# Changing an antibody against an aminopeptidase P family domain

The target is an aminopeptidase P family N-terminal domain-containing protein from a Mesorhizobium species.

Target sequence (residues carry no prefix): MNEPTNSGMDFPVEEYRTRLQRTQEEMAKHDLPVLLLHQPENIQYLTGLDSGAGFFSYHAVAVPSHGDPVLILRDVEIPAAHVTSWVRSHTSYA

Starting antibody Fv (H: heavy, L: light, each numbered sequentially): VH: EVQLVESGGGLVQPGGSLRLSCAASGFSLNSSTMHWVRQAPGKGLEWVAYIIPEFGITSYADSVKGRFTISADTSKNTAYLQMNSLRAEDTAVYYCARRRFEILEDFDDDDYPADDYWGQGTLVTVSS VL: DIQMTQSPSSLSASVGDRVTITCRASQSVYYSLAWYQQKPGKAPKLLIYSATKLESGVPSRFSGSRSGTDFTLTISSLQPEDFATYYCQQRYYPPFTFGQGTKVEIK

Every structure and binding outcome here is a prediction, not a measurement.

## Round 1: H:Y112L and L:S32H

The starting design is the first template. H:Tyr112 rests against target Leu32, and L:Ser32 hydrogen-bonds to Asp31 and the Ala28 backbone. What happens with leucine and histidine in their places?

Result: A large predicted loss. The variant cannot be placed reliably on the target. Histidine may be too bulky for the serine's site, though either change could be responsible.

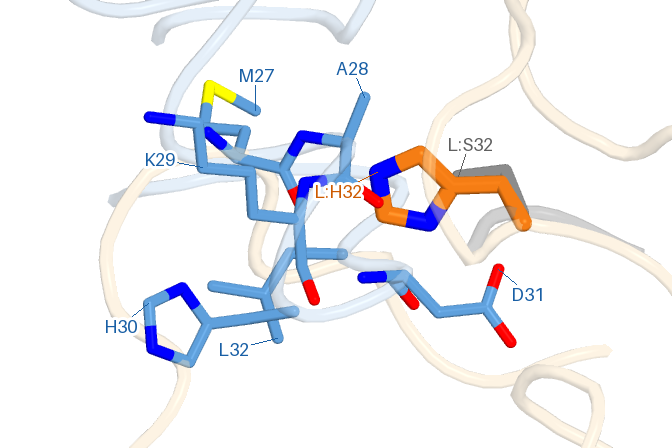
L:S32H laid onto the earlier pose near target Ala28 and Asp31, with the old side chain gray, the new one orange and target residues blue. Here and below, any dashes link polar atoms that lie close in one sampled model; only those that persist from model to model count as bonds in the text.

## Round 2: L:Y31N and L:Y93E

L:Tyr31 shares a backbone hydrogen bond with Ala28 and leans on Lys29, while L:Tyr93 touches His66. How do smaller polar residues compare?

Result: The variant ranks better and becomes the template. L:Asn31 keeps both contacts and adds a hydrogen bond to the Lys29 backbone, and L:Glu93 still touches His66. Nearby, L:Arg91 gains a salt bridge to Asp31 and L:Ser32 a backbone-to-backbone bond with Ala28, while L:Ser32 and L:Ser50 give up side-chain bonds to Asp31. This rearranged network may explain the gain.

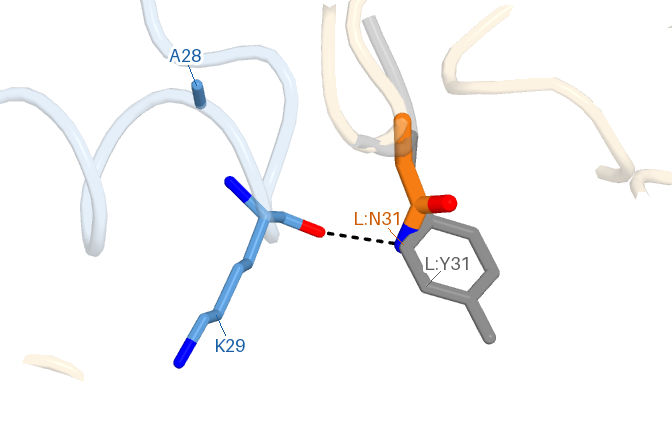
L:Y31N beside target Ala28 and Lys29.

## Round 3: H:R99M and H:L104F

H:Arg99 forms a salt bridge with Asp31, bonds to its backbone and touches Pro33. H:Leu104 lies against Leu32. Can methionine and phenylalanine do these jobs?

Result: The variant ranks far worse, and no dependable complex emerges. Methionine cannot pair with a carboxylate, and phenylalanine may crowd its site; their effects cannot be separated.

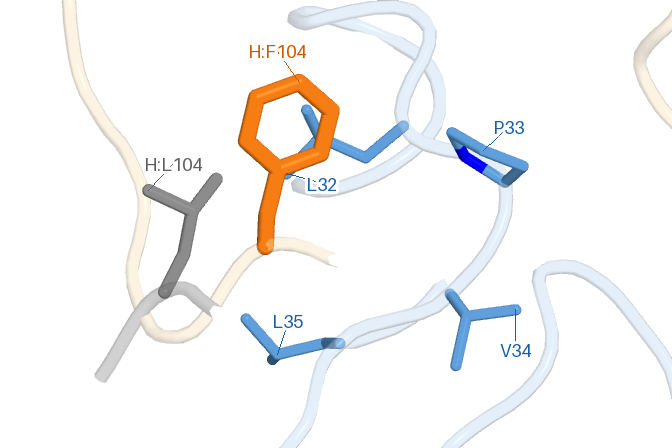
H:L104F near target Leu32 and Leu35.

## Round 4: H:E105D and L:S32A

H:Glu105 touches Leu37 and hydrogen-bonds to Asn42 and the backbone of His38 and Gln39. L:Ser32 bonds to Ala28 through both backbone and hydroxyl. What follows from shortening the acid and removing the hydroxyl?

Result: The predicted effect is neutral, so the template stays. H:Asp105 leaves Leu37 but still bonds to His38, Gln39 and Asn42. L:Ala32 keeps the backbone bond and nestles against Ala28 and Asp31, suggesting that the hydroxyl is dispensable.

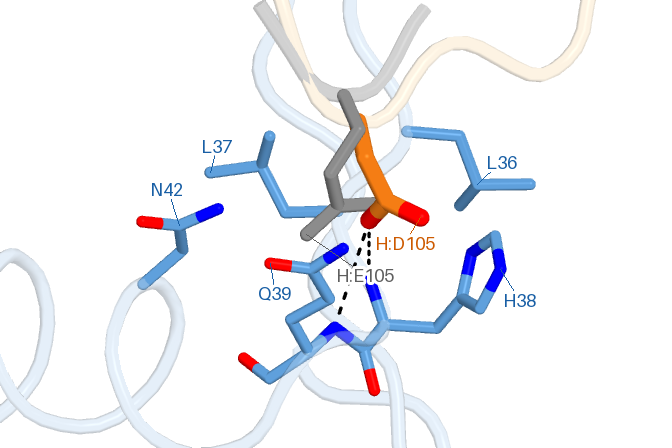
H:E105D among target His38, Gln39 and Asn42.

## Round 5: H:Y50P and H:I103V

H:Tyr50 only grazes Pro64, and H:Ile103 sits on Leu36 in a target strand. How do proline and valine fare?

Result: The variant ranks about level, and neither change is kept. H:Pro50 makes no lasting contact, while H:Val103 touches Leu36 and His38. The tyrosine probably contributed little, and valine preserves the branched, nonpolar character at H:103.

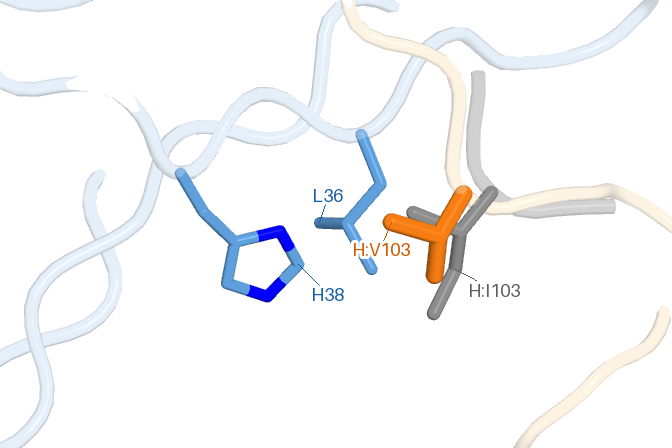
H:I103V beside target Leu36 and His38.

## Round 6: H:L104I and L:Y92R

H:Leu104 contacts Leu32, and L:Tyr92 contacts Ala28. What do a leucine isomer and a long, positive side chain bring?

Result: This pair is predicted to bind more tightly and joins the template. H:Ile104 reaches Leu35 as well as Leu32. L:Arg92 stays on Ala28, and its backbone hydrogen-bonds to Ser65. Broader nonpolar packing, the added bond or both could account for the gain.

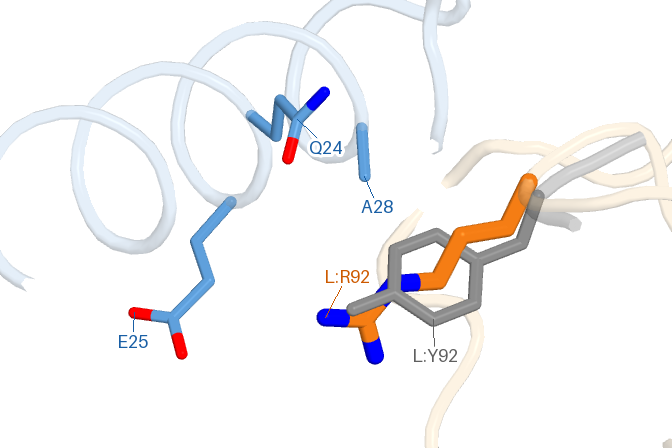
L:Y92R near target Gln24, Glu25 and Ala28.

## Round 7: L:S50D and L:R91F

L:Ser50 lies against Asp31 and bonds to it through its own backbone, while L:Arg91 forms a salt bridge with it. How does this site respond to aspartate and phenylalanine?

Result: The predicted effect is strongly negative, and the pair is dropped. L:Asp50 keeps the backbone bond but puts a negative charge beside Asp31, and L:Phe91 merely brushes Asp31 and Ser65. Trading attraction for repulsion is the likely cause.

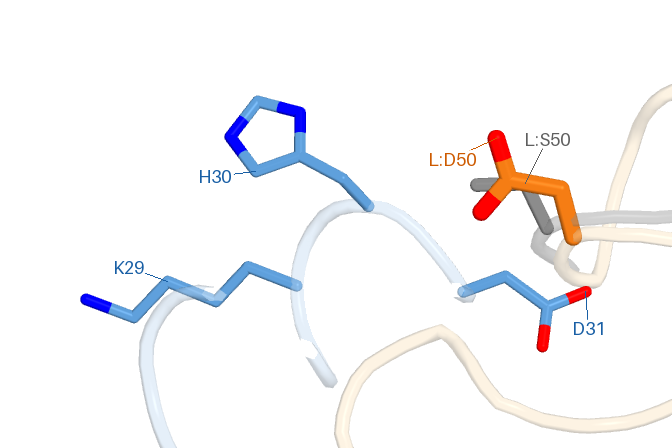
L:S50D beside target Asp31.

## Round 8: L:S32G and L:E93Y

L:Ser32 hydrogen-bonds to the Ala28 backbone, and L:Glu93 touches His66. What if the first loses its side chain and the second returns to tyrosine?

Result: The variant ranks worse and is set aside. L:Gly32 loses the bonds and hardly meets Ala28 or Asp31, while L:Tyr93 still touches His66. Glycine may loosen the loop in a way alanine does not, but the return to tyrosine could also matter.

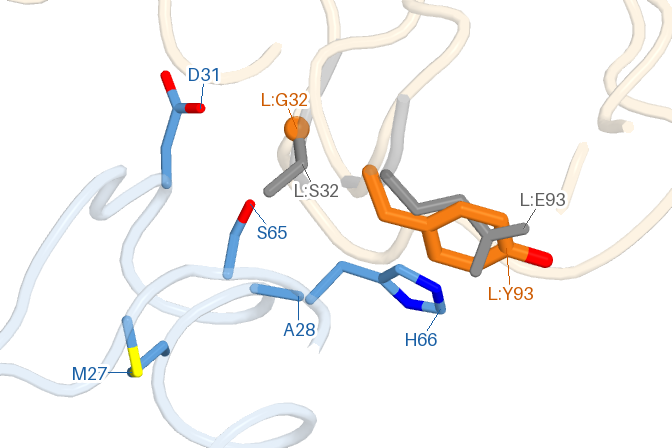
L:S32G and L:E93Y with target Ala28, Asp31 and His66.

## Round 9: H:F107M and H:Y112W

H:Phe107 fills a patch formed by Glu26, Met27, His30, Leu32 and Leu35, and H:Tyr112 touches His30 and Leu32. How do methionine and tryptophan suit this surface?

Result: There is no clear predicted gain or loss, and the template stands. H:Met107 covers the same patch, so a ring appears unnecessary. H:Trp112 has no persistent contact, hinting that the tyrosine's contacts are secondary.

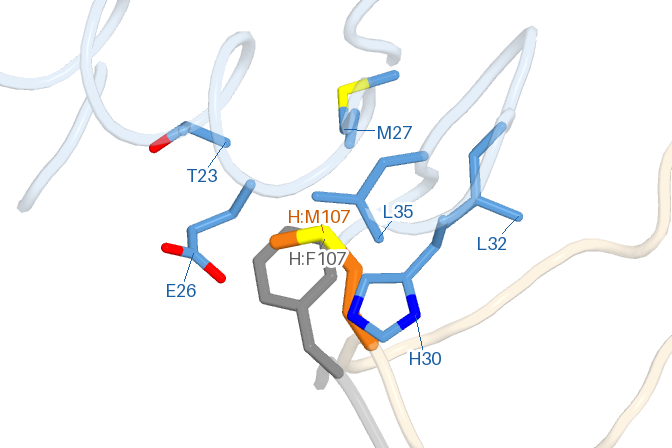
H:F107M against target Met27, His30, Leu32 and Leu35.

## Round 10: H:T33V and H:D115L

H:Thr33 skims Pro33 and Val34, and H:Asp115 has no stable contact with the target. Does making both nonpolar matter?

Result: Predicted binding is about the same, so neither is adopted. H:Val33 settles against Pro33, and H:Leu115 remains out of contact. The added packing is probably too peripheral to count.

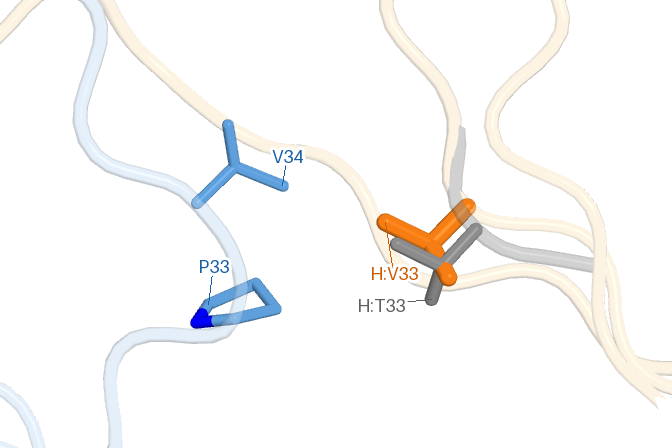
H:T33V near target Pro33 and Val34.

## Round 11: H:I104V and L:N31D

H:Ile104 contacts Leu32 and Leu35, while L:Asn31 touches Lys29 and bonds to the Ala28 and Lys29 backbone. What do valine and aspartate do here?

Result: The ranking holds steady, as does the template. H:Val104 keeps both leucines and adds a backbone bond with Leu36. L:Asp31 keeps Ala28 but loses Lys29; unlike asparagine, its side chain cannot donate a hydrogen bond. These shifts may cancel, or each may be minor.

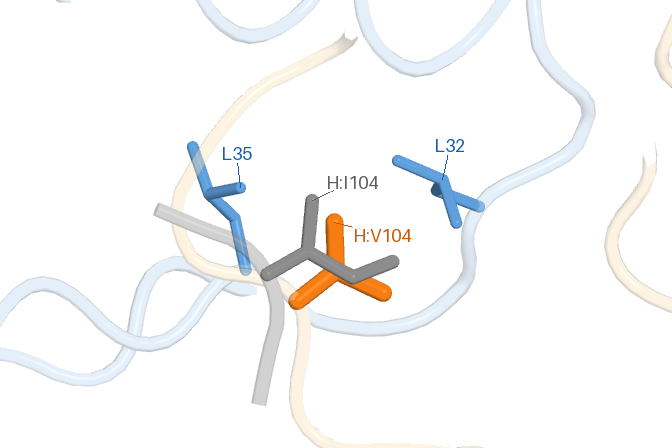
H:I104V against target Leu32 and Leu35.

## Round 12: H:F107I and H:D108S

H:Phe107 occupies the patch around Met27 and Leu35, and H:Asp108 just reaches His30. How do isoleucine and serine compare?

Result: The predicted effect is negligible, and the pair is not kept. H:Ile107 meets the same residues as phenylalanine, and the H:Ser108 backbone bonds to His30. The patch seems to accept varied hydrophobic shapes.

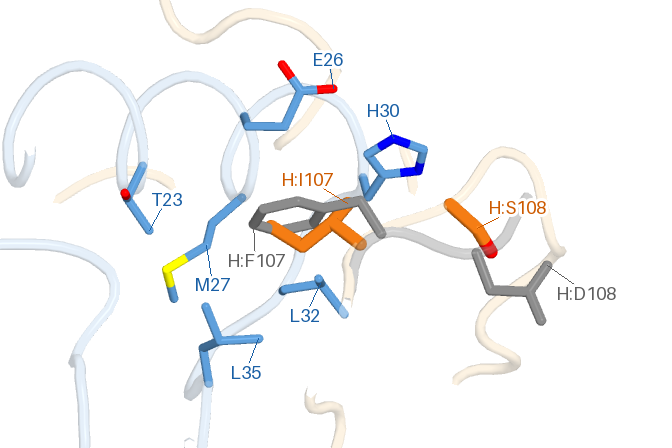
H:F107I and H:D108S near target Met27, His30 and Leu35.

## Round 13: L:Y49W and L:S50T

The framework residue L:Tyr49 grazes Asp31, which L:Ser50 touches and bonds through its backbone. What does extra bulk do at these positions?

Result: The variant ranks alongside the template without replacing it. L:Trp49 remains marginal, while L:Thr50 keeps serine's contacts and adds a side-chain bond to Asp31. A small, neutral hydroxyl residue appears to suit this site.

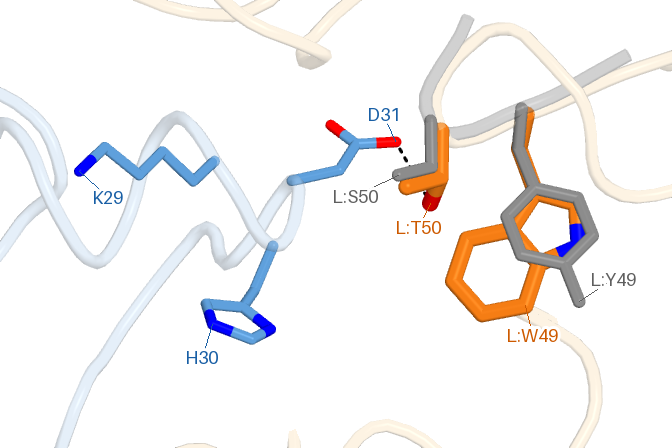
L:S50T and L:Y49W near target Asp31.

## Round 14: H:F101Q and H:D109Y

H:Phe101 lies on Val34, and H:Asp109 makes faint contact with His30. What comes of removing one ring and adding another?

Result: No predicted gain or loss emerges, and the template is retained. H:Gln101 still touches Val34, and H:Tyr109 spreads over Glu26, His30, Leu32 and Leu35. Contacts elsewhere are both gained and lost, which may offset the tyrosine's broader reach.

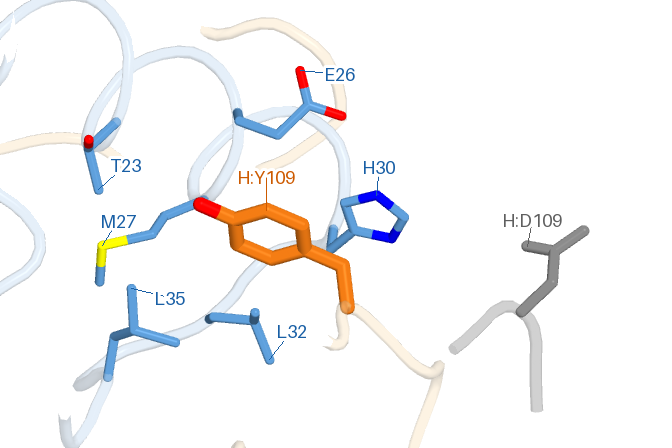
H:D109Y, with the old binder laid onto the new pose, near target Glu26, His30, Leu32 and Leu35.

## Round 15: L:S32T and L:S50H

L:Ser32 bonds to Ala28, and L:Ser50 to Asp31. How do threonine and histidine fit in place of these serines?

Result: The variant is predicted to bind more weakly and is discarded. L:Thr32 touches Ala28 and Asp31 but loses its hydrogen bonds. L:His50 keeps the Asp31 bond and adds one to the His30 backbone, while L:Asn31 no longer rests against Lys29. The added bulk may push the light chain out of register.

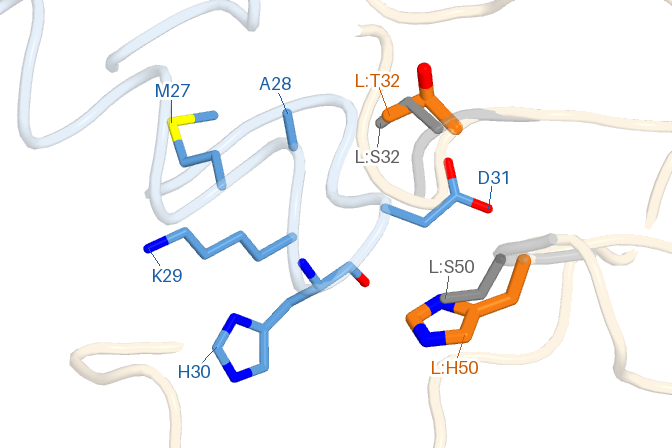
L:S50H and L:S32T around target Ala28, His30 and Asp31.

## Round 16: H:I104T and L:L33I

H:Ile104 sits against Leu32 and Leu35, and L:Leu33 scarcely reaches Asp31. What is the effect of threonine and isoleucine?

Result: The two designs rank about equally, and the template stays. H:Thr104 only brushes Leu35 and Leu36, and L:Ile33 remains marginal. The contacts do not explain why lost packing costs so little, and this casts doubt on packing at H:104 as the source of the round 6 gain.

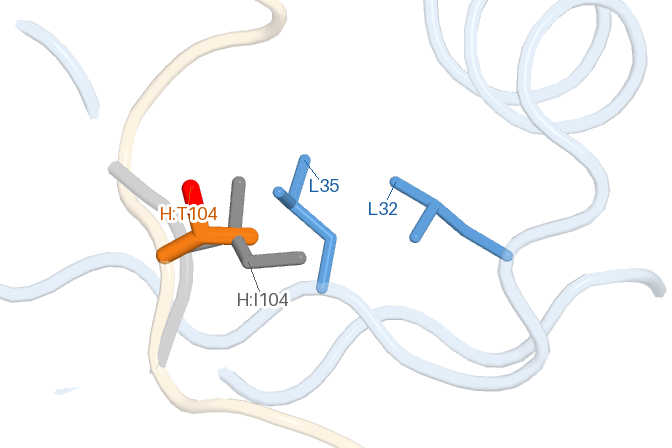
H:I104T near target Leu32 and Leu35.

## The final design

The best design is the template from round 6, carrying L:Y31N, L:Y93E, L:Y92R and H:L104I. It ranks far better than the start, with a confidently predicted interface. Its changes arrived in pairs, so none earns individual credit.

Final sequence: VH: EVQLVESGGGLVQPGGSLRLSCAASGFSLNSSTMHWVRQAPGKGLEWVAYIIPEFGITSYADSVKGRFTISADTSKNTAYLQMNSLRAEDTAVYYCARRRFEIIEDFDDDDYPADDYWGQGTLVTVSS VL: DIQMTQSPSSLSASVGDRVTITCRASQSVYNSLAWYQQKPGKAPKLLIYSATKLESGVPSRFSGSRSGTDFTLTISSLQPEDFATYYCQQRREPPFTFGQGTKVEIK

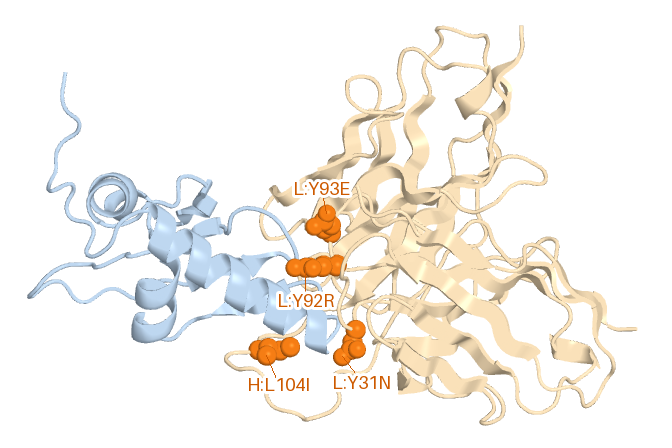
The final complex, with the target pale blue, the binder pale orange and side chains that differ from the start as orange spheres.

## What this target wants

The predictions favor positive charge around target Asp31, supplied by H:Arg99 and L:Arg91, with a small neutral serine or threonine at L:50. Against the helix at Ala28 and Lys29, they favor serine or alanine at L:32, where both keep the backbone bond. Asparagine or aspartate serves at L:31, and the favored light chain also has L:Arg92 on Ala28 and L:Glu93 on His66.

In the heavy chain, the predictions accept phenylalanine, methionine or isoleucine at H:107 for the patch around Met27, Leu32 and Leu35. Isoleucine or valine suits H:103, and those or threonine suit H:104. Either acid at H:105 bonds to the His38 and Gln39 backbone. H:Ile52, H:Phe55 and H:Ile57 cover the target's nonpolar strands, but no round tests them.

Although each comes from a paired change, the predicted losses argue against removing either arginine at Asp31, placing an acid or histidine at L:50, and putting glycine or anything larger than serine at L:32. Phenylalanine at H:104 and leucine at H:112 also remain suspect.